Q: Which surface does this antibody Fv cover on its target, the transcriptional regulator MntR from Alphaproteobacteria?

The target is: MTEHDTPPTEISPTEQAGRFARAREKQSMAILEDYVEMIGDLIAMHGEARVADIAERMGVAHPTATKAVARLKREGLATSRPYRGVFLTDKGEALANWVRVRHRTVVDLLIAVGVPQETAEADAEGIEHHVSRRTLKAFEAYLTDK

The starting design is: VH: QVQLQESGPGLVKPSETLSLTCTVSGGRRFFSIDYWGWIRQPPGKGLEWIGSIEYSGRAGYNPSLKSRVTISVDTSKNQFSLKMNSMTAADTAVYYCARGRLSFPDDDPYGLVLYVDYWGQGTLVTVSS VL: QSALTQPPSVSGAPGQRVAISCTGSSANIGKDVSVHWYQQLPRTAPKLLIYGNKNRPSGVPDRFSGSQSGTSASLVITGLQPEDEADYFCQSYTHGKLHLVFGTGTKVTVL

Modelled complex:
Amino acid sequence: MTEHDTPPTEISPTEQAGRFARAREKQSMAILEDYVEMIGDLIAMHGEARVADIAERMGVAHPTATKAVARLKREGLATSRPYRGVFLTDKGEALANWVRVRHRTVVDLLIAVGVPQETAEADAEGIEHHVSRRTLKAFEAYLTDK
Amino acid sequence: QVQLQESGPGLVKPSETLSLTCTVSGGRRFFSIDYWGWIRQPPGKGLEWIGSIEYSGRAGYNPSLKSRVTISVDTSKNQFSLKMNSMTAADTAVYYCARGRLSFPDDDPYGLVLYVDYWGQGTLVTVSS
Amino acid sequence: QSALTQPPSVSGAPGQRVAISCTGSSANIGKDVSVHWYQQLPRTAPKLLIYGNKNRPSGVPDRFSGSQSGTSASLVITGLQPEDEADYFCQSYTHGKLHLVFGTGTKVTVL
């Protein structure tokens, strides 16, 4: 097959812009998911999630974490209380649980194919946002009693 | 198939602590997506969820029982346990250990399906002087 | 900790159809929270009968079916058999909390 002899199909500027916009939205959603998961973890471990602790664990400056929390509030995923820190709404807790289950499913799959625990945790962080629902269900099926 | 077996005392004195262990055998033992739980049933009555724990040690408890219940997991022994303090006659029940399944539904983008797919045979715990 | 509401009992003759309702709040039954059903034969542990509103595990006869609409779910038994005489419990969870919530239970009597 001689791919080099066929001119590439031209994408309209509108179509090309649309593809980049969808990619930016996916990255933006991934960031939102990471913050929701982190807040859920902090509450489970420490009973509270303060913006300073969120910033430290996310590896970002305090103003960056503040902006992220404000976005979560606008999306209906989080609330905050004076002197008590950040809390998840029912919608936010549902998303945090879903993201956590996805993370654990990817980690378990990597371990099942021979990846050591620490490496599986790190690699799962890098790939989990790109794993489709169909793939997650296949991982789940592989991991269940058979 | 996964099999669950409760063990522990059948008789507990009022105000004392109940301690039960569930031994998991068969299947793939502990995965982080599974929940391991305790459910009780007073004689002639319905089912009450006590609490559940996942592989990581993250636990959830029935709010009405939370102050006196601890669930723990020992993956090296394929076991999880229930400790319930301050037992009273109202706590007399059959206690079941159970495996809960969390899975991803086809038609719900961020939903989870949470159900119990395996039950132990149950152990009667009587609280009596 | 709201229990899901079920009728205390239903009855039918062999071969007939019975239905058991399960009603909850929108936090416990809705498009984001599915309902599961368990059969408990006398003096035995409960056994999974239906999961994810309508799915039957291997070994459950097709005369058992489930559905969900709004904040209600239903278990239907067609071709009622004497061995179907048991207690039936629905189960969901509190959305966002992953706390299991059981129904009040329904005794099915085969006449």
């Amino acid at each position: 097959m001689t791919e080099h002899d066929t001119p590439p199909t031209e994408i309209s500027p509108t179509e090309q812009a649309g593809r980049f916009a969808r990619a930016r939205e996916k990255q933006s959603m991934a960031i939102l998911e990471d913050y929701v998961e982190m807040i859920g973890d902090l509450i489970a471990m420490h009973g509270e999630a303060r913006v300073a602790d969120i910033a430290e664990r996310m590896g970002v400056a305090h103003p960056t974490a503040t902006k992220a929390v404000a976005r979560l509030k606008r999306e209906g995923l989080a609330t905050s209380r004076p002197y008590r820190g950040v809390f998840l709404t029912d919608k936010g807790e549902a998303l945090a649980n879903w993201v956590r289950v996805r993370h654990r499913t990817v980690v378990d799959l990597l371990i099942a194919v021979g990846v050591p625990q620490e490496t599986a945790e790190a690699d799962a962080e890098g790939i989990e946002h790109h794993v489709s629902r169909r793939t997650l269900k296949a991982f789940e099926a592989y991991l269940t009693d058979k | 198939q996964v099999q669950l077996q409760e063990s522990g005392p059948g008789l507990v004195k009022p105000s004392e602590t109940l301690s039960l262990t569930c031994t998991v055998s068969g299947g793939r033992r502990f995965f982080s997506i599974d929940y391991w739980g305790w459910i009780r049933q007073p004689p002639g009555k319905g089912l009450e969820w006590i609490g559940s724990i996942e592989y990581s040690g993250r636990a959830g408890y029935n709010p009405s029982l939370k102050s006196r219940v601890t669930i723990s997991v020992d993956t090296s022994k394929n076991q999880f346990s229930l400790k319930m303090n301050s037992m009273t006659a109202a706590d007399t029940a059959v206690y079941y250990c159970a495996r809960g399944r969390l899975s991803f539904p086809d038609d719900d983008p961020y939903g989870l399906v949470l159900y119990v797919d395996y039950w132990g045979q149950g152990t009667l715990v009587t609280v009596s002087s | 900790q709201s229990a899901l509401t079920q009728p205390p009992s239903v009855s039918g003759a062999p071969g007939q159809r019975v239905a058991i309702s399960c009603t909850g709040s929108s936090a416990n039954i809705g498009k984001d929270v599915s309902v599961h059903w368990y059969q408990q034969l006398p003096r035995t542990a409960p056994k999974l009968l239906i999961y994810g509103n309508k799915n039957r595990p291997s070994g459950v006869p097709d005369r058992f079916s489930g559905s969900q609409s709004g904040t209600s779910a239903s278990l239907v038994i067609t071709g009622l058999q004497p061995e179907d005489e048991a207690d039936y419990f629905c189960q969901s969870y509190t959305h966002g909390k992953l706390h299991l919530v059981f129904g009040t239970g329904t005794k099915v009597t085969v006449l």

A: It covers a largely helical surface, where a nonpolar patch around target Trp98 and Val101 is bordered by charged side chains. Every structure and binding outcome here is computed rather than measured. Binder residues are marked heavy or light, and the rest belong to the target. Numbering runs sequentially along each chain and follows no antibody scheme.

Q: Compare heavy E54D+F104L with the starting design: which binds more tightly?

A: The starting design is predicted to, so it stays. In CDR-H2, heavy Glu54 forms a salt bridge with target Arg100, which the shorter aspartate loses. In CDR-H3, heavy Phe104 rests against target Trp98, Val101, Thr105 and Leu136, and leucine keeps only Val101 and Leu136 of these. Either loss could matter.

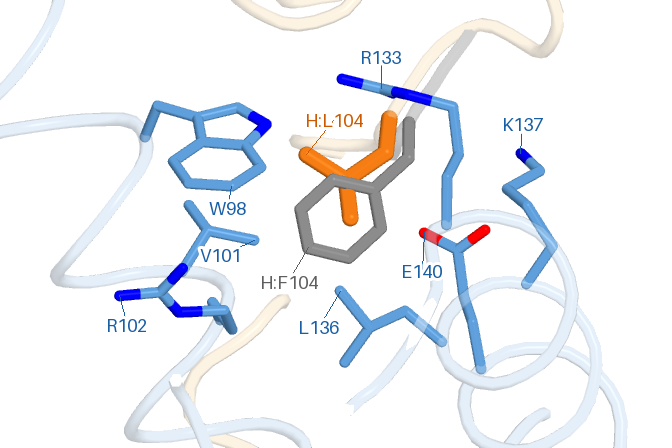
Heavy F104L is shown near target Trp98, Val101 and Leu136, with the old side chain gray, the new one orange and target residues blue. Here and below, any dashes link polar atoms that lie close in one sampled model; the text follows the consensus of the predictions, so the two can differ.

Q: Does heavy F104D+D106R improve binding?

A: No, it is a large predicted regression, with no reliable placement on the target. The mutations put a charge where heavy Phe104 meets the nonpolar patch and reverse the charge of heavy Asp106, which pairs with target Lys137. Both are plausibly costly.

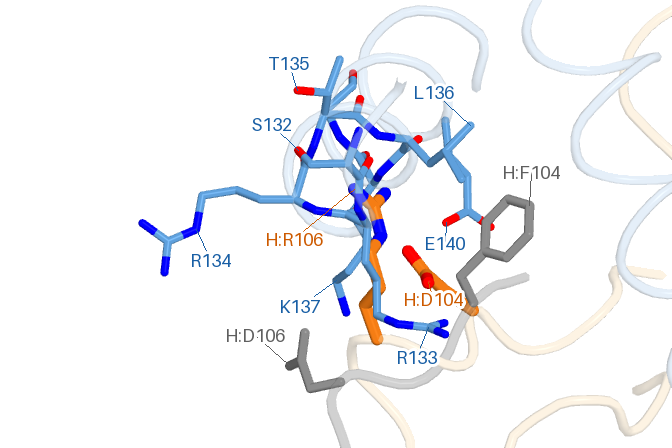
Heavy F104D+D106R is overlaid on the earlier design's pose, near target Arg133, Leu136 and Lys137.

Q: Is heavy L112P worse at binding than the running best?

A: Yes, it is predicted to be far worse. Heavy Leu112 lies against target Asn97, Trp98 and Val101, whereas the variant finds no convincing bound arrangement. Proline probably gives up that packing, and its constrained backbone may also distort CDR-H3.

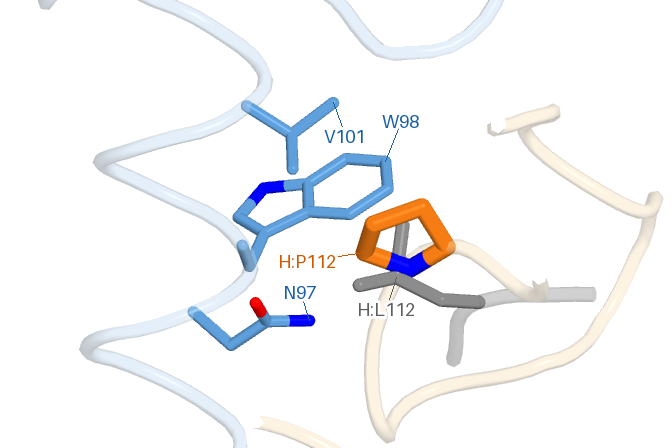
Heavy L112P is shown with target Asn97, Trp98 and Val101.

Q: What is the verdict on heavy P105D: a help, a hindrance or neither?

A: A predicted help, and it becomes the running best. Heavy Pro105 only grazes target Arg133 and Lys137, while the aspartate makes a backbone hydrogen bond to Arg133. Removing proline may free the loop to form that bond, and a negative charge should suit these basic neighbors.

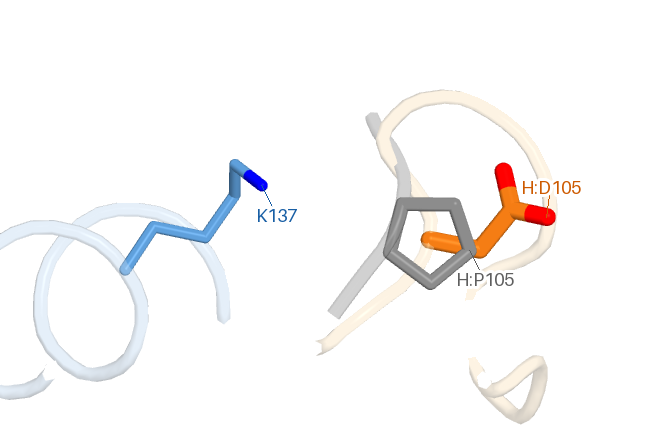
Heavy P105D appears beside target Lys137.

Q: Which binds more tightly, heavy D108S + light G96S or the running best?

A: Neither; they look equivalent in the predictions, so neither mutation is kept. Heavy Ser108 turns a glancing contact with target Arg133 into a backbone hydrogen bond. In CDR-L3, light Ser96 retains glycine's backbone bond to target Asn97 and adds a hydrogen bond to Asp90. These additions may merely replace bonds to water.

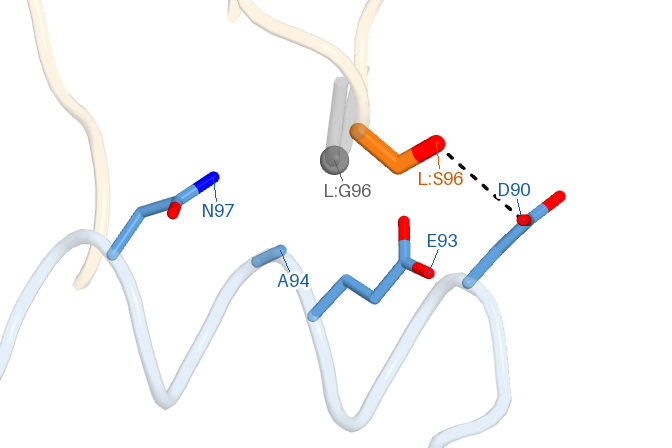
Light G96S is shown among target Asp90, Glu93 and Asn97.

Q: Is heavy F104I+D108S an improvement?

A: No, predicted binding is neither better nor worse, and the running best stands. Heavy Ile104 still covers target Trp98, Val101 and Leu136, trading Arg102 and Thr105 for Arg133 and Lys137. Heavy Ser108 only brushes target Arg133, as the aspartate does, and heavy Ser103 loses its hydrogen bond to target Glu140. The patch seems to accept another bulky nonpolar side chain.

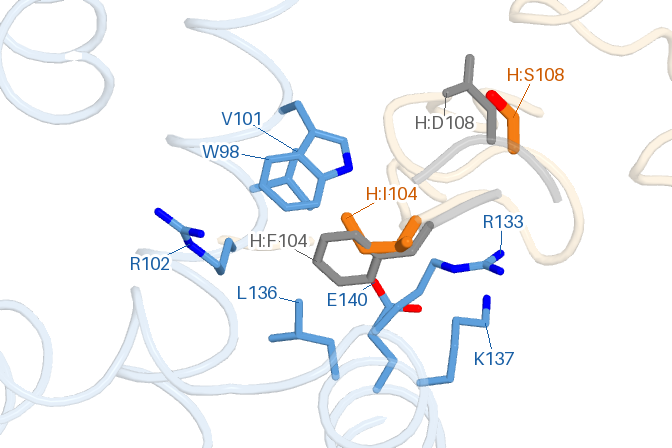
Heavy F104I+D108S is drawn with target Trp98, Val101, Arg133 and Leu136.

Q: Does heavy R101H+D108S bind worse than the running best?

A: No, it is computed to be equivalent, and it is set aside. Heavy Arg101 has no lasting target contact in the running best, and histidine scarcely reaches target Glu140 and Thr144. Heavy position 108 stays at the fringe of target Arg133, so little changes at the interface.

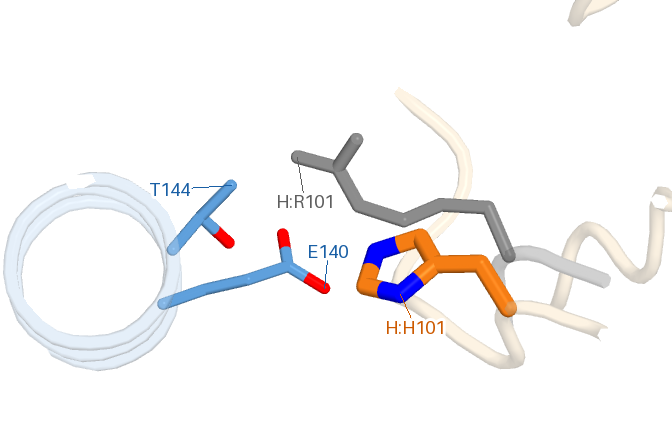
Heavy R101H appears near target Glu140 and Thr144.

Q: Does heavy S103L+L112A help, hinder or do neither?

A: It is predicted to hinder severely, leaving no dependable model of the complex. Leucine cannot make the side-chain hydrogen bond from heavy Ser103 to target Glu140, and alanine is probably too small to replace heavy Leu112 against target Trp98 and Val101. This step cannot separate the two effects.

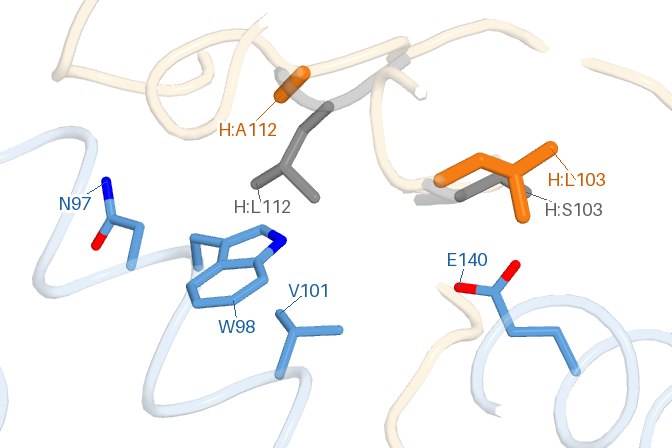
Heavy S103L+L112A is shown with target Asn97, Trp98, Val101 and Glu140.

Q: Compare heavy S103D + light K97Y with the running best: which binds more tightly?

A: The running best, by a wide predicted margin. Heavy Asp103 puts a negative charge beside target Glu140, where serine offers a hydrogen bond. Light Tyr97 gives up lysine's salt bridge to target Glu93 and only skims Asp90. The binder also shifts, bringing light His95 against target Asp90 and parting heavy Glu54 from target Arg100. Poorer charge matching is a likely cause.

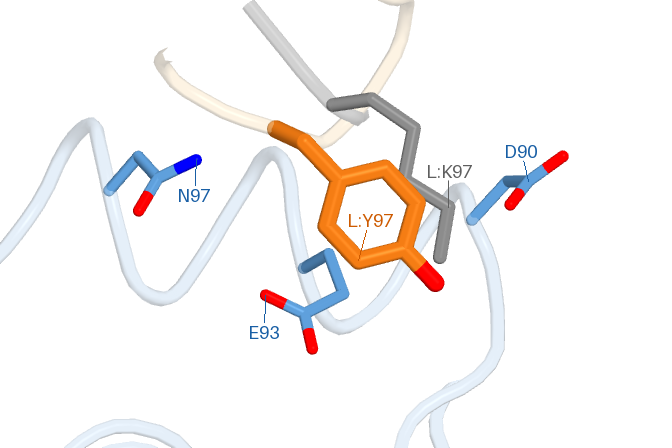
Light K97Y is drawn beside target Asp90, Glu93 and Asn97.

Q: Does heavy F31L+Y35E represent an improvement?

A: Yes, a predicted improvement, and both CDR-H1 mutations join heavy P105D in the running best. Heavy Phe31 rests on target Leu143, whereas leucine makes only faint contact with target Asp108 and Leu143. Heavy position 35 has no stable target contact before or after. The contacts do not explain this gain.

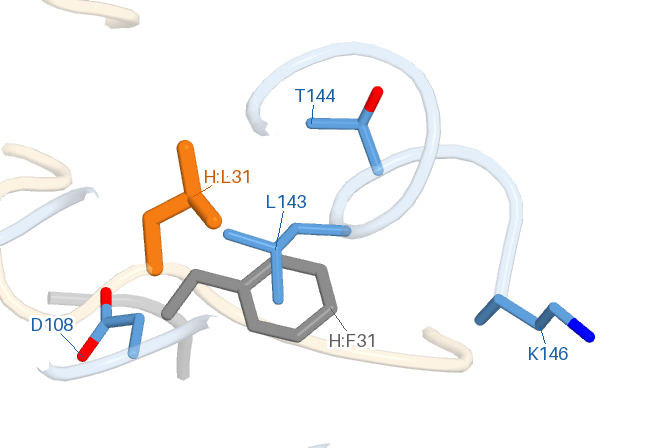
Heavy F31L is shown near target Asp108, Leu143 and Thr144.

Q: Is heavy Y110R + light H95F worse at binding than the running best?

A: No, it is predicted to be better, and both mutations carry forward. Heavy Tyr110 lies against target Leu95 and Trp98; arginine keeps the Trp98 contact and gains a salt bridge to Glu33. Light His95 meets only target Ala94, while phenylalanine also spreads over Asp90 and Lys91. The charge pair, the broader packing or both may be responsible.

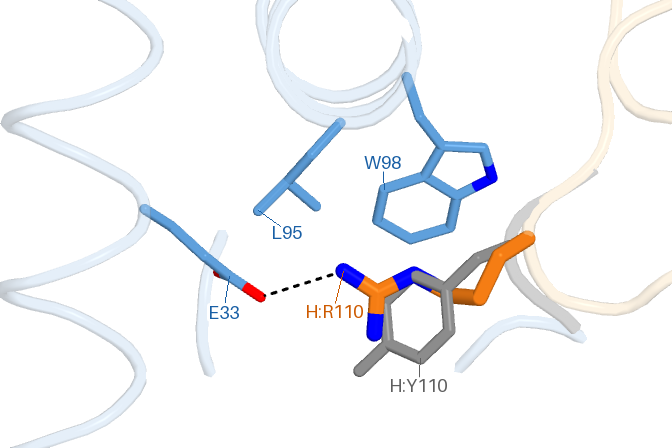
Heavy Y110R appears with target Glu33, Leu95 and Trp98.

Q: What is your verdict on light F95Y: help, hindrance or neither?

A: Neither, really, in the predictions, so phenylalanine stays. Both rings sit against target Asp90, Lys91 and Ala94, and the added hydroxyl appears to contribute little.

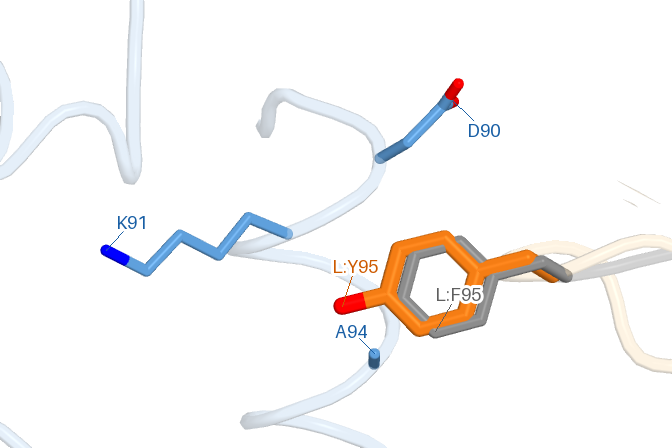
Light F95Y is shown against target Asp90, Lys91 and Ala94.

Q: Between heavy R28Y+S32W and the running best, which binds more tightly?

A: The running best is predicted to. Heavy Ser32 hydrogen-bonds through its side chain to target Arg104 and Asp108. Tryptophan bonds to them only through backbone, though it adds packing against target Arg104 and Glu121. Heavy position 28 loses a faint contact with target Lys146, and heavy Ser103 loses its bond to target Glu140. The added bulk may not repay the lost polar contacts.

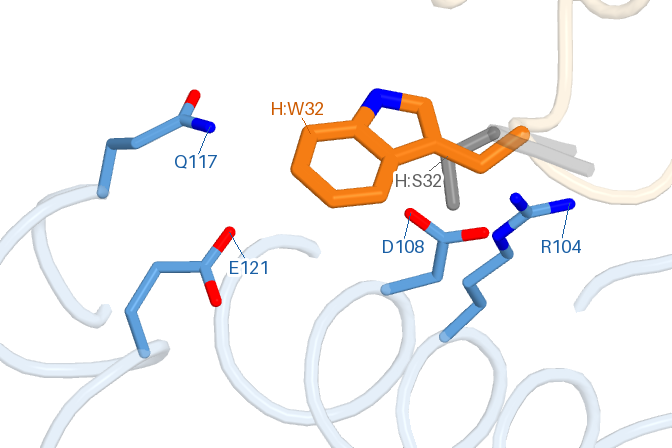
Heavy S32W is drawn among target Arg104, Asp108 and Glu121.

Q: Does heavy D108P improve binding?

A: No, computed binding is about the same, and it is not kept. Proline, like aspartate, hardly meets target Arg133, and a new contact between heavy Arg29 and target Leu143 brings no evident benefit. Heavy position 108 seems tolerant because it lies at the edge of the interface.

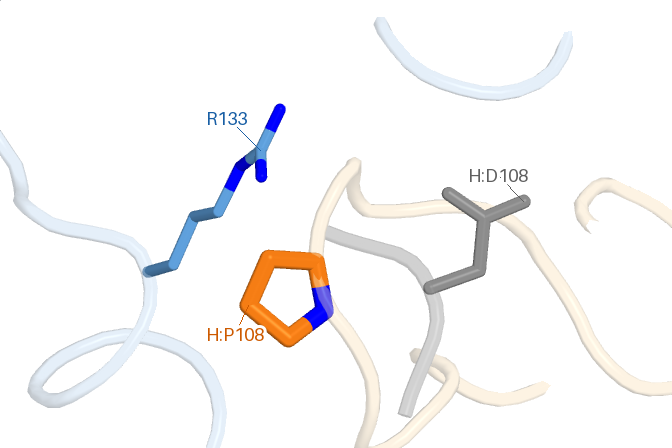
Heavy D108P appears beside target Arg133.

Q: Is heavy L31R+F104L worse than the running best?

A: No, it is predicted to be equivalent, so the running best is unchanged. Heavy Leu31, by now resting on target Leu143 and Thr144, gives way to an arginine that keeps Leu143 and pairs with Glu140. Heavy Leu104 retains target Trp98 and Leu136 but exchanges Val101, Arg102 and Thr105 for packing on Lys137 and Glu140. Heavy Ser103 loses its hydrogen bond, while new contacts include a salt bridge from heavy Arg99 to target Asp145. Gains and losses may cancel.

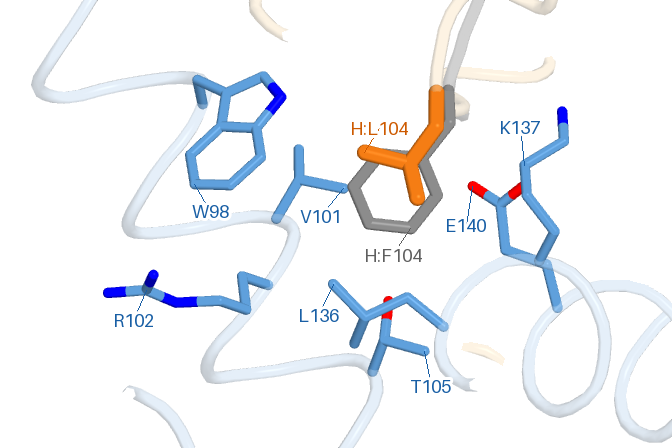
Heavy F104L is shown with target Trp98, Val101, Leu136 and Glu140.

Q: Is heavy D105E+R110L a help, a hindrance or neither?

A: A predicted hindrance. Heavy Glu105 preserves the backbone bond to target Arg133, but heavy Leu110 leaves target Glu33 and Trp98 for Lys91 and Leu95. Hydrogen bonds from heavy Ser32 to target Arg104 and from heavy Ser103 to target Glu140 also disappear. The lost salt bridge to target Glu33 is a plausible contributor, though this step does not isolate it.

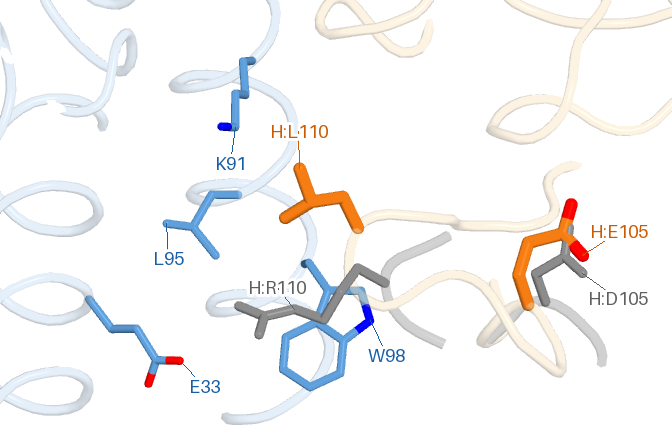
Heavy D105E+R110L is drawn with target Glu33, Lys91, Leu95 and Trp98.

Q: Compare heavy S103T + light G96S with the running best: which is the tighter binder?

A: The running best, according to the predictions. Heavy Thr103 keeps the hydrogen bond to target Glu140 but loses serine's packing there, and heavy Phe104 loses its backbone bond to the same residue. Light Ser96 keeps its bond to target Asn97, adds one to Asp90 and touches Glu93. Since light G96S also appears in a neutral step, suspicion leans toward the branched threonine, without proof.

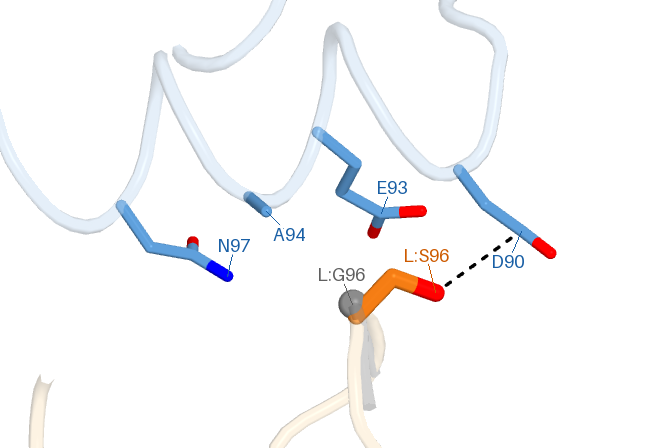
Light G96S appears near target Asp90, Glu93 and Asn97.

Q: Which design comes out best overall?

A: The one carrying heavy F31L+Y35E+P105D+Y110R and light H95F. It is predicted to bind far better than the start, and its interface is modelled with confidence.

Its sequence is: VH: QVQLQESGPGLVKPSETLSLTCTVSGGRRFLSIDEWGWIRQPPGKGLEWIGSIEYSGRAGYNPSLKSRVTISVDTSKNQFSLKMNSMTAADTAVYYCARGRLSFDDDDPRGLVLYVDYWGQGTLVTVSS VL: QSALTQPPSVSGAPGQRVAISCTGSSANIGKDVSVHWYQQLPRTAPKLLIYGNKNRPSGVPDRFSGSQSGTSASLVITGLQPEDEADYFCQSYTFGKLHLVFGTGTKVTVL

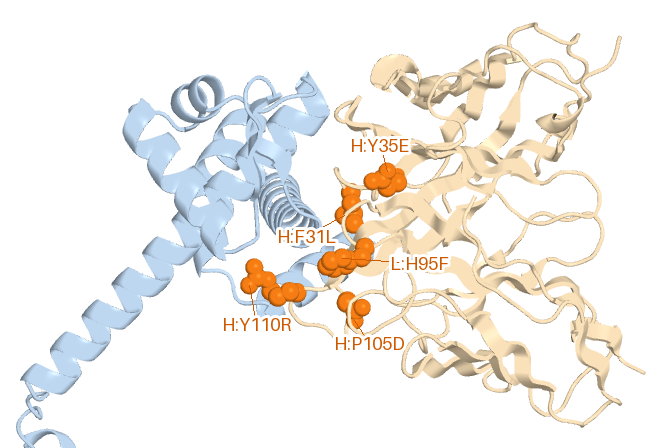
The whole final complex shows the target in pale blue and the binder in pale orange, with side chains that differ from the start as orange spheres.

Q: What does this target want from a binder?

A: The predictions favor a nonpolar center with matched polar contacts around it. Heavy Phe104 and Leu112 cover target Trp98 and Val101. Isoleucine or leucine can serve at heavy position 104 in some combinations, without a gain. At light position 95, phenylalanine and tyrosine do equally well.

Around that center, the favored design pairs heavy Arg110 with target Glu33, heavy Asp106 with target Lys137, heavy Glu54 with target Arg100, heavy Arg58 with target Asp41, and light Lys97 with target Glu93. It keeps small hydrogen-bonding serines at heavy positions 32 and 103. Aspartate in place of heavy Pro105 is the one gain traced to a single mutation, while heavy Leu31 and Glu35 are favored together for unclear reasons.

The predictions argue against proline at heavy position 112. With less certainty, because the mutations come in pairs, they also argue against shrinking that side chain, charging heavy position 104, enlarging either serine, placing an acid beside target Glu140, or giving up the surrounding salt bridges.